Client: Which surface of the target does this binder cover?

Consultant: A patch of 7,8-dihydroneopterin aldolase from Verrucomicrobiota, made up of an acidic stretch of helix, neighbouring strands and loops bearing hydrophobic side chains. All structures and binding outcomes here come from computation, not measurement.

Client: The target sequence is: MSDRIHIRGLRLVTRIGVPDEERVLPQSVSVDVSISLSRSFKGFDDRIEHTIDYFQVSQKLREVAARGERRLIETLAEDLAAVVVAFDGVCAVTLEVKKFILADCDHVSVEITRARERG

The starting 93-residue minibinder is: SKSEVQLQLIEKVRQLIAEVEKMSKKDDVVAAIEKYKQQVAAIAEGATDEDDAEMAAQVYLNMFVINREVRDNPGWTKENVLLQLRVILGRLQ

Folding the sequences together gives this model.
């Protein structure tokens, strides 16, 4: 029912992995983001303030991914989803984080869906 | 066209494949992968172009994971190591 904005193939640079050696160099991960809006596009009346600024979303995700180190891509996915659902007008996000460490497949990934908390 | 870094990475992977093909012992394979992984890390650290650094870091990570699997998996095979290295080479070419 809700209209969505997609950011697909967003490359983020992050230090991530369980073994310490995996975090020695920053690695590139890919994120697909599907943002569910609380209101229909029909009501935006061609005004930028009524939509989600996907440039700002992309920049904030990049900043969060670059901050610190993490062991699990599940943790990164949670941190990124929390950022997206905090944007005004977002009711939910579906987010897939792809990691390219296995040579014999295209990627491994986790996918999560998070809704804005009631309140 | 391929960058100088990309050509270096291709050559390192080809050299590693050639060395591993001649080996039979686990410890020799582990040592060979470690040697080339460190050379790839140096390529990544010296790269000035962000895409080149990203490419080198990816090859480094692939080599790290392969080497960990050889160390930790009693069912490792040379053939599986070579398969994975050839996939990496194919992605670079």
């Amino acid at each position: 029912m809700s209209d969505r904005i997609h950011i697909r193939g967003l490359r983020l640079v992050t230090r991530i992995g369980v073994p310490d050696e995996e975090r020695v160099l920053p690695q590139s991960v890919s994120v697909d983001v599907s943002i569910s809006l609380s209101r229909s596009f029909k009501g935006f009346d061609d005004r930028i303030e009524h939509t989600i600024d996907y440039f700002q979303v992309s920049q904030k995700l990049r900043e969060v991914a670059a901050r610190g180190e993490r062991r699990l891509i599940e943790t990164l996915a949670e941190d990124l989803a929390a950022v997206v659902v905090a944007f005004d007008g977002v009711c939910a996000v579906t987010l897939e984080v792809k990691k390219f460490i296995l040579a014999d497949c295209d990627h491994v990934s986790v996918e999560i869906t998070r809704a804005r908390e009631r309140g | 066209s391929k960058s100088e870094v990309q050509l270096q990475l291709i050559e390192k992977v080809r050299q590693l494949i050639a060395e591993v093909e001649k080996m039979s012992k686990k410890d020799d394979v582990v040592a060979a992968i470690e040697k080339y992984k460190q050379q790839v890390a140096a390529i990544a650290e010296g790269a000035t172009d962000e895409d080149d650094a990203e490419m080198a870091a990816q090859v480094y990570l692939n080599m790290f994971v392969i080497n960990r699997e050889v160390r930790d998996n009693p069912g490792w095979t040379k053939e599986n190591v070579l398969l994975q290295l050839r996939v990496i080479l194919g992605r670079l070419q």

Each change is made to the incumbent, the best binder so far. Arg68, in helix 3, grazes target Pro19. Is p.Arg68His predicted to bind less well than the start?

Consultant: No, just as well. His68 makes no lasting contact, so little seems to be at stake. A tie leaves the incumbent in place.

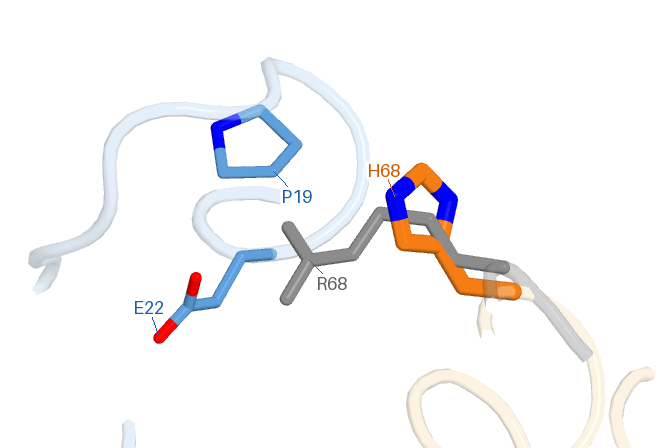
The p.Arg68His change near target Pro19 and Glu22, with the old side chain gray, the new one orange and target residues blue. Throughout, dashed lines are the polar contacts of just the one model drawn; only those that persist from model to model count as bonds in the text.

Client: Phe64, in helix 3, rests against target Pro19, Glu21 and Glu22. I need a design at least as good as the incumbent. Does p.Phe64Lys clear that bar?

Consultant: No, its predicted binding falls short. This design cannot be placed reliably on the target, so blaming the loss of the ring's broad surface is only an inference.

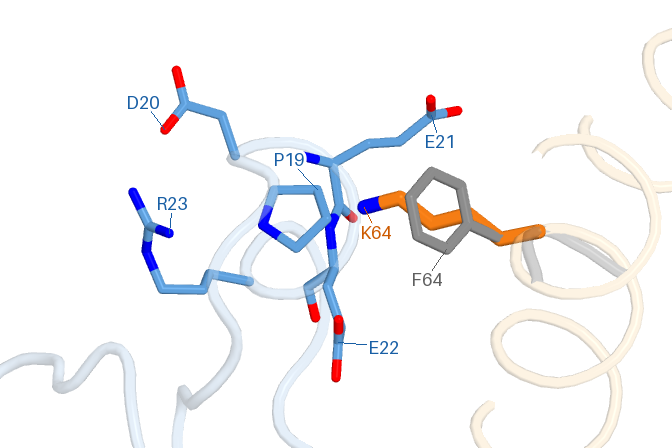
The p.Phe64Lys design overlaid on the earlier pose, with target Pro19 through Arg23.

Client: Glu45, in helix 2, only brushes target Leu25. How does p.Glu45Asn look for binding?

Consultant: Unremarkable, with predicted binding unchanged. Asn45 brushes the same leucine, which suggests a peripheral position.

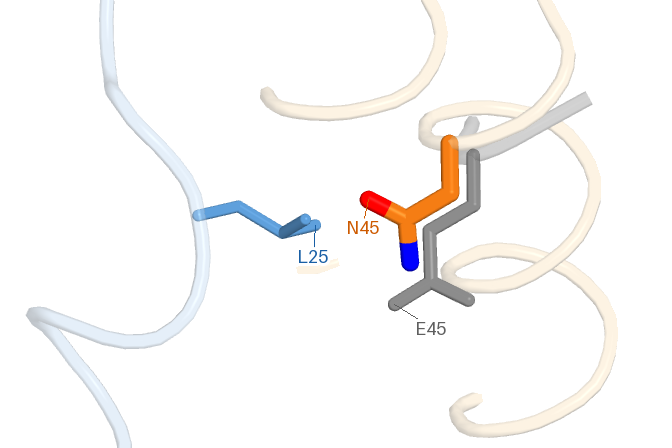
The p.Glu45Asn change beside target Leu25.

Client: Lys37, in helix 2, forms a salt bridge with target Glu21. Is p.Lys37Leu predicted to bind more strongly?

Consultant: No, it appears comparable. Leucine cannot form that bridge, so the bridge may be dispensable, although this design's pose is uncertain.

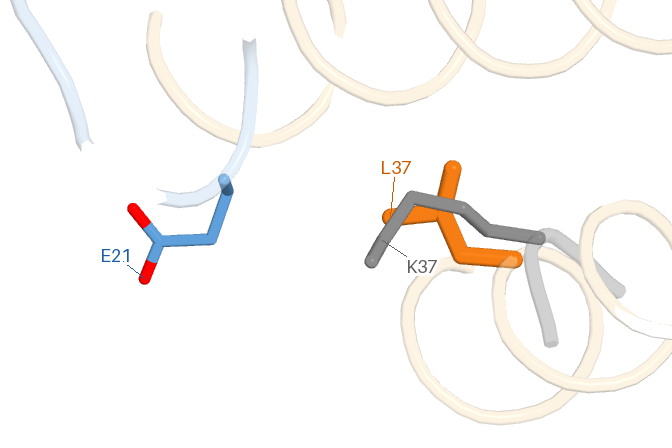
The p.Lys37Leu change with target Glu21.

Client: Arg91, in helix 4, hydrogen-bonds to the backbone of target Ala103 and Cys105. Does p.Arg91Glu bind less well?

Consultant: No, it is expected to bind just as well. Yet Glu91 has no stable contact, and binder Gln84 and Ile88 both leave target Ala103. The contacts don't explain the tie.

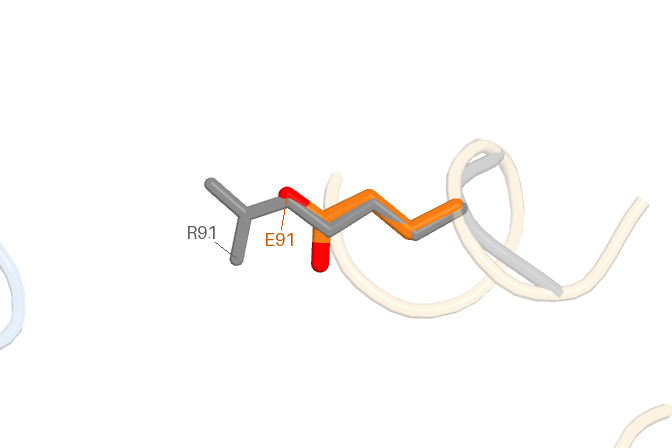
The p.Arg91Glu change, with the old binder overlaid on the new pose and no target residue near enough to draw.

Client: Back to Arg68 and its slight contact with target Pro19. Does p.Arg68Glu at least equal the incumbent?

Consultant: Yes, it matches it in predicted binding. Like histidine, glutamate finds no steady partner, so charge here seems to matter little in this design.

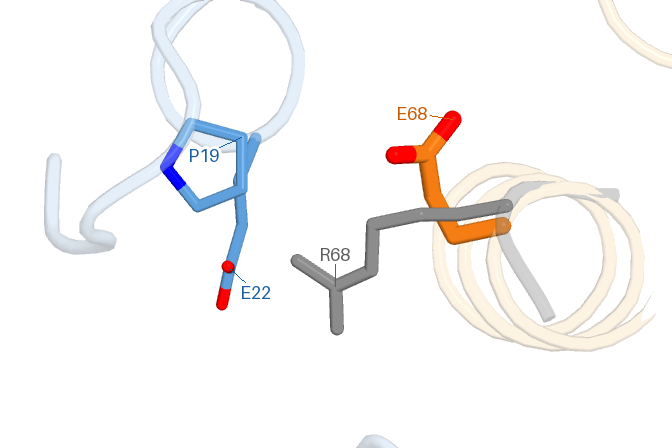
The p.Arg68Glu change near target Pro19 and Glu22.

Client: Glu69, in helix 3, scarcely reaches target Leu102. How does p.Glu69Leu look?

Consultant: Neutral; computed binding stays level. Leu69 never settles against the target, and a hydrophobic side chain presumably offers little without something to bury against.

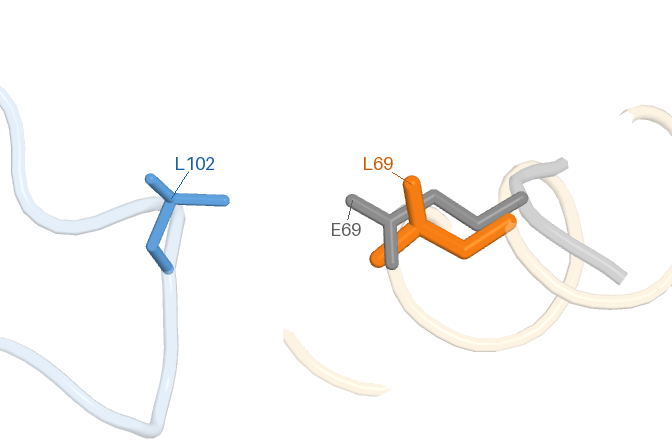
The p.Glu69Leu change near target Leu102.

Client: Ala44, in helix 2, sits against target Leu25. Is p.Ala44Phe predicted to bind more strongly?

Consultant: No, it looks similar. Phe44 reaches target Pro26 as well as Leu25, but the extra contact apparently adds little. The starting design remains the incumbent.

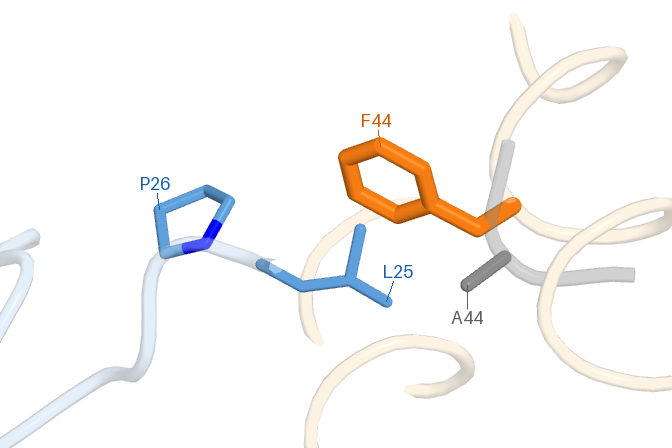
The p.Ala44Phe change with target Leu25 and Pro26.

Client: Val65, in helix 3, leans on target Ile101. Does p.Val65Ser bind less well than the incumbent?

Consultant: No, it is predicted to bind better, and it becomes the incumbent. Ser65 still touches target Ile101 and now hydrogen-bonds to its backbone, while binder Gln84 gains contact with target Asp104. A small hydroxyl probably suits the loop's exposed backbone, which valine's side chain cannot bond to.

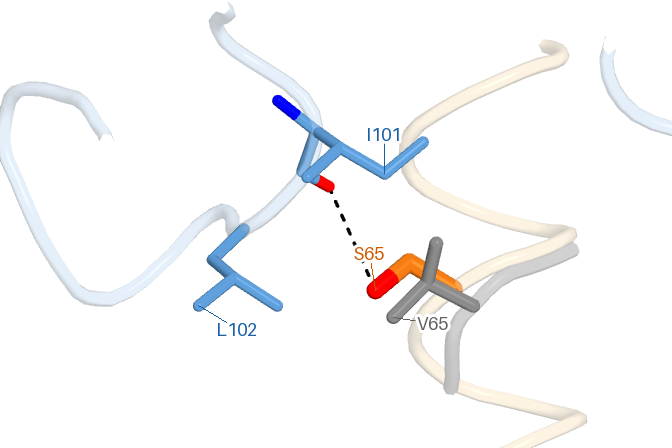
The p.Val65Ser change with target Ile101 and Leu102.

Client: Tyr60, in helix 3, hydrogen-bonds to the backbone of target Glu21 and lies against Leu25. Does p.Tyr60Asp meet the new bar?

Consultant: Yes, its modelled binding matches the incumbent's. Asp60 keeps target Leu25 but loses the hydrogen bond, and binder Ala57 slips off that leucine. Neither lost contact seems essential.

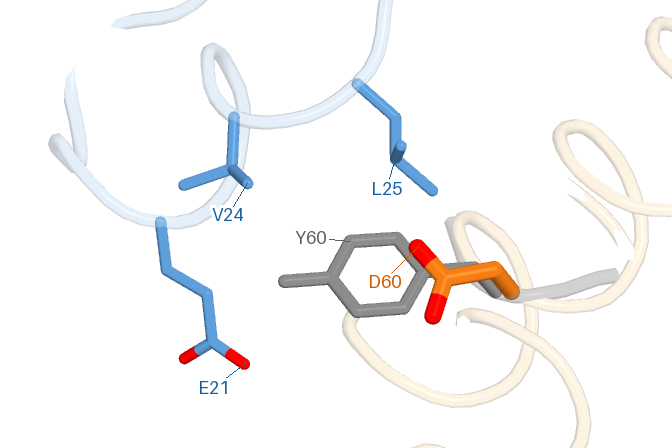
The p.Tyr60Asp change with target Glu21, Val24 and Leu25.

Client: Gln58, in helix 3, hydrogen-bonds to the backbone of target Phe100. How does p.Gln58Asn look for binding?

Consultant: Unremarkable, with no predicted shift. Asn58 is probably too short to keep a contact, and binder Ser65 loses its bond to target Ile101. Why these losses cost nothing is unclear.

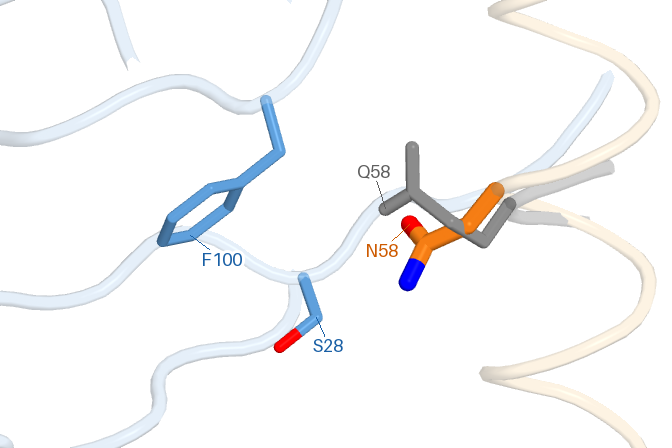
The p.Gln58Asn change near target Ser28 and Phe100.

Client: Take that same Gln58, bonded to target Phe100. Is p.Gln58Arg predicted to bind more strongly?

Consultant: Yes, it appears to bind far more strongly, and the change is kept. Arg58 lies against target Phe100. Target Arg11 gains a salt bridge with binder Asp51 and packing from binder Glu54, although binder Ser65 loses its backbone bond. Arginine's length and flat guanidinium group may suit the aromatic neighbour better than either shorter amide, and the adjustments elsewhere may contribute.

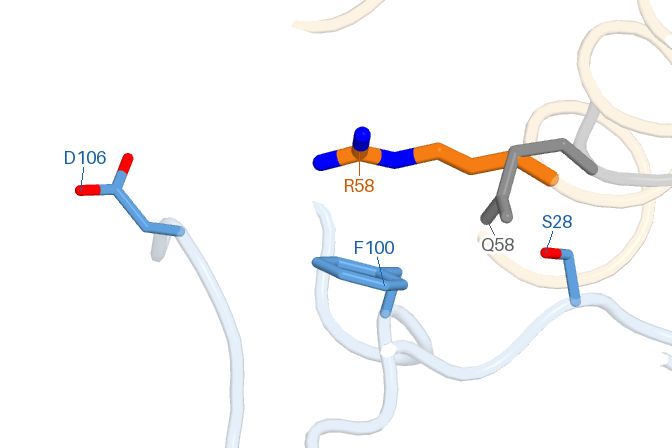
The p.Gln58Arg change with target Ser28, Phe100 and Asp106.

Client: Binder Phe64 still covers target Pro19, Glu21 and Glu22. Does p.Phe64Arg bind less well?

Consultant: Yes, far less well in the prediction. That is despite Arg64 touching all three and forming salt bridges with both glutamates, while binder Ser65 trades packing against target Ile101 for a backbone bond. Since lysine also lost ground, this spot probably prefers an aromatic ring to a positive charge, which is costly to strip of water.

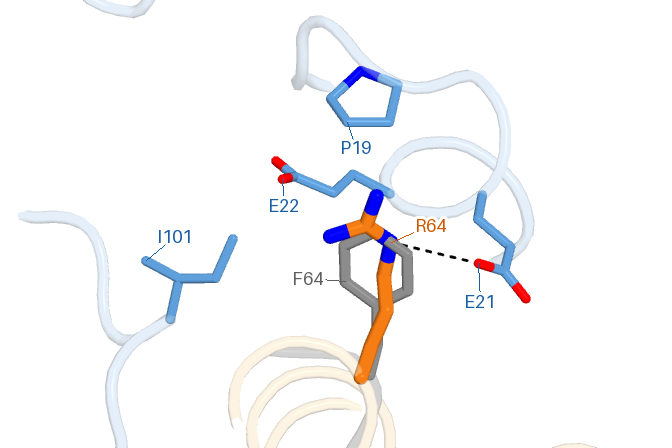
The p.Phe64Arg change with target Pro19, Glu21, Glu22 and Ile101.

Client: Leu61, in helix 3, nestles among target Glu22, Gln27 and Ile101. I need at least the incumbent's binding. Does p.Leu61Lys deliver?

Consultant: No, it is predicted to fall far short. No trustworthy pose emerges, but a charge is probably poorly tolerated in this central packing position.

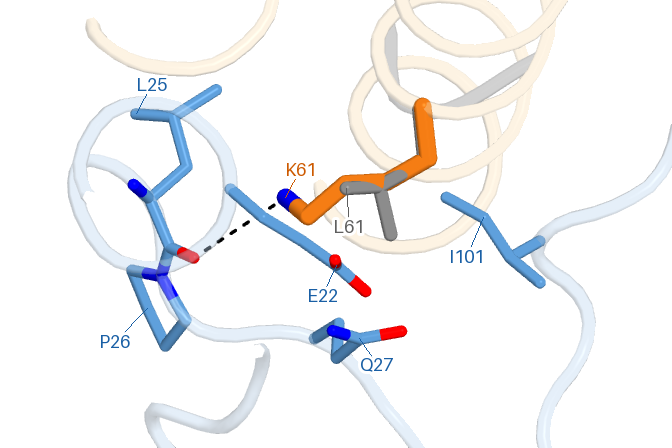
The p.Leu61Lys change with target Glu22, Leu25, Pro26, Gln27 and Ile101.

Client: Ala41, in helix 2, just skims target Leu25. How does p.Ala41Arg look?

Consultant: Promising: predicted binding improves, making this the incumbent. Arg41 lies across target Val24 and Leu25, while binder Glu54 stops packing against target Arg11. The gain likely comes from reach, with arginine's long chain covering hydrophobic surface that alanine left open.

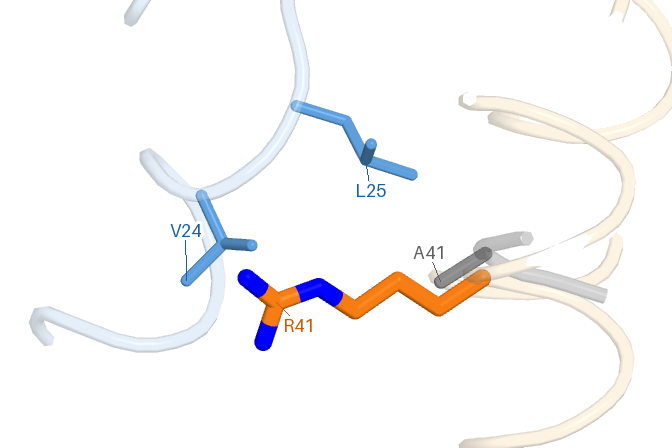
The p.Ala41Arg change with target Val24 and Leu25.

Client: Glu54, in helix 3, has a salt bridge to target Arg11, and both touches and hydrogen-bonds to Ser28. Is p.Glu54Leu predicted to bind more strongly?

Consultant: Yes, it appears to, and it is carried forward. Leu54 gives up those polar bonds and fits against target Val13, Gln27 and Ser28. Nonpolar packing on these strands may be worth more, especially as binder Asp51 already pairs with target Arg11.

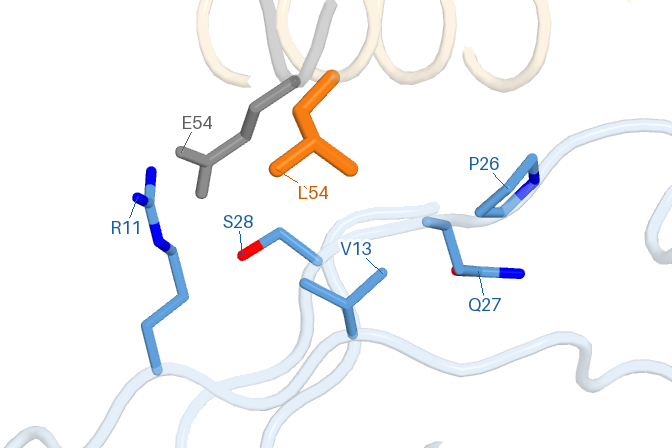
The p.Glu54Leu change with target Arg11, Val13, Pro26, Gln27 and Ser28.

Client: Binder Arg91 still bonds to the backbone of target Ala103 and Cys105. In this incumbent, does p.Arg91Glu bind less well?

Consultant: Yes, less well by the prediction. Glu91 again holds no steady contact, and it cannot donate arginine's hydrogen bonds. The same change was neutral earlier, so the value of those bonds seems to depend on the rest of the interface.

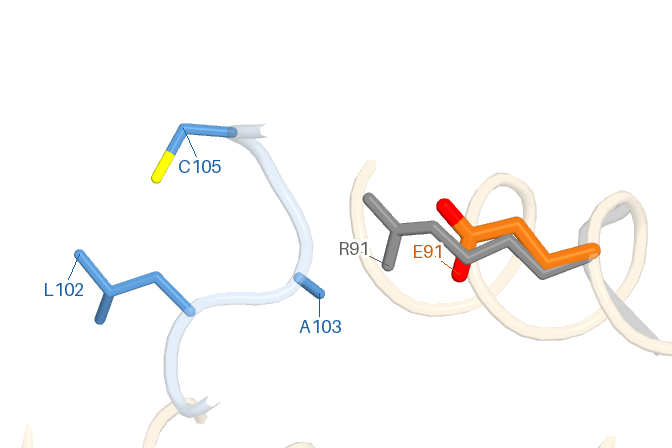
The p.Arg91Glu change near target Leu102, Ala103 and Cys105.

Client: Ala57, in helix 3, tucks against target Leu25. Does p.Ala57Ile clear the incumbent's bar?

Consultant: No, its expected binding falls short. Ile57 touches target Leu25, Pro26 and Gln27, and binder Ile66 reaches target Ala103. However, binder Arg41 loses target Val24 and Leu25, and binder Ala44 also loses Leu25. The branched side chain probably props helix 2 away from the target.

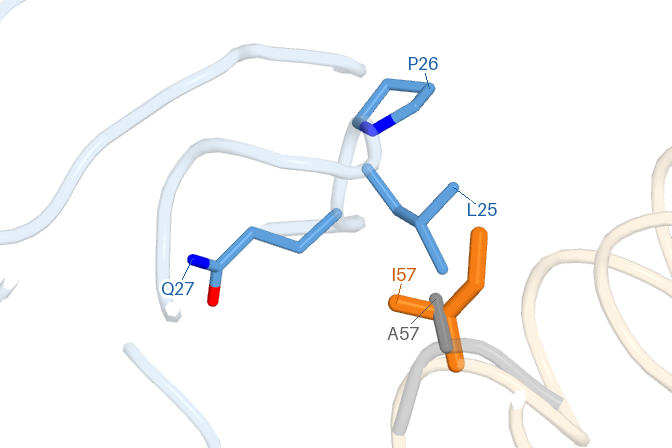
The p.Ala57Ile change with target Leu25, Pro26 and Gln27.

Client: Which design is best overall?

Consultant: The one combining p.Ala41Arg, p.Glu54Leu, p.Gln58Arg and p.Val65Ser, which is predicted to bind far better than the start. Its sequence is: SKSEVQLQLIEKVRQLIAEVEKMSKKDDVVAAIEKYKQQVRAIAEGATDEDDALMAARVYLNMFSINREVRDNPGWTKENVLLQLRVILGRLQ

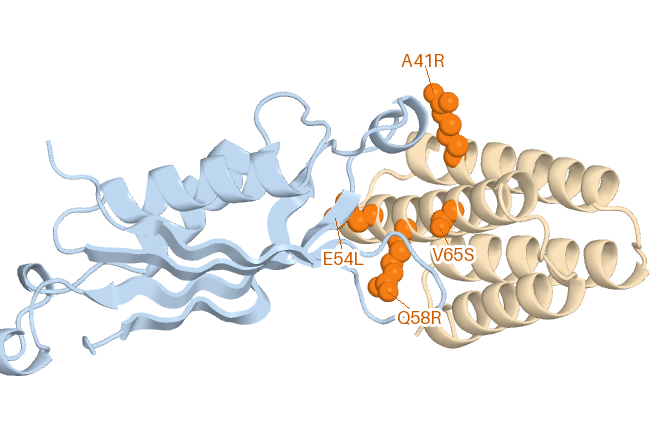
The whole final complex, with the target pale blue, the binder pale orange and side chains that differ from the start as orange spheres.

Client: So what does this target want from a binder?

Consultant: The predictions favor a hydrophobic centre on helix 3, with Leu61 among target Glu22, Gln27 and Ile101, and Phe64 over target Pro19, Glu21 and Glu22. Around it, they favor nonpolar Leu54 on the target's strands, long Arg58 against target Phe100, and Arg41 reaching target Val24 and Leu25.

Beside target Ile101 they prefer small, polar Ser65, though its hydrogen bond is absent from the final model. Binder Arg91 and Asn62 bond to that loop's backbone; Asn62 is never varied, so its contribution is unknown.

They argue against positive charge at binder positions 61 and 64, however inviting the nearby glutamates look, against extra bulk at 57, and against glutamate at 91 once the other changes are in place. The substitutions tried at 37, 44, 45, 60, 68 and 69 make little difference. Judge each change by the whole interface, because a side chain can gain contacts while predicted binding falls.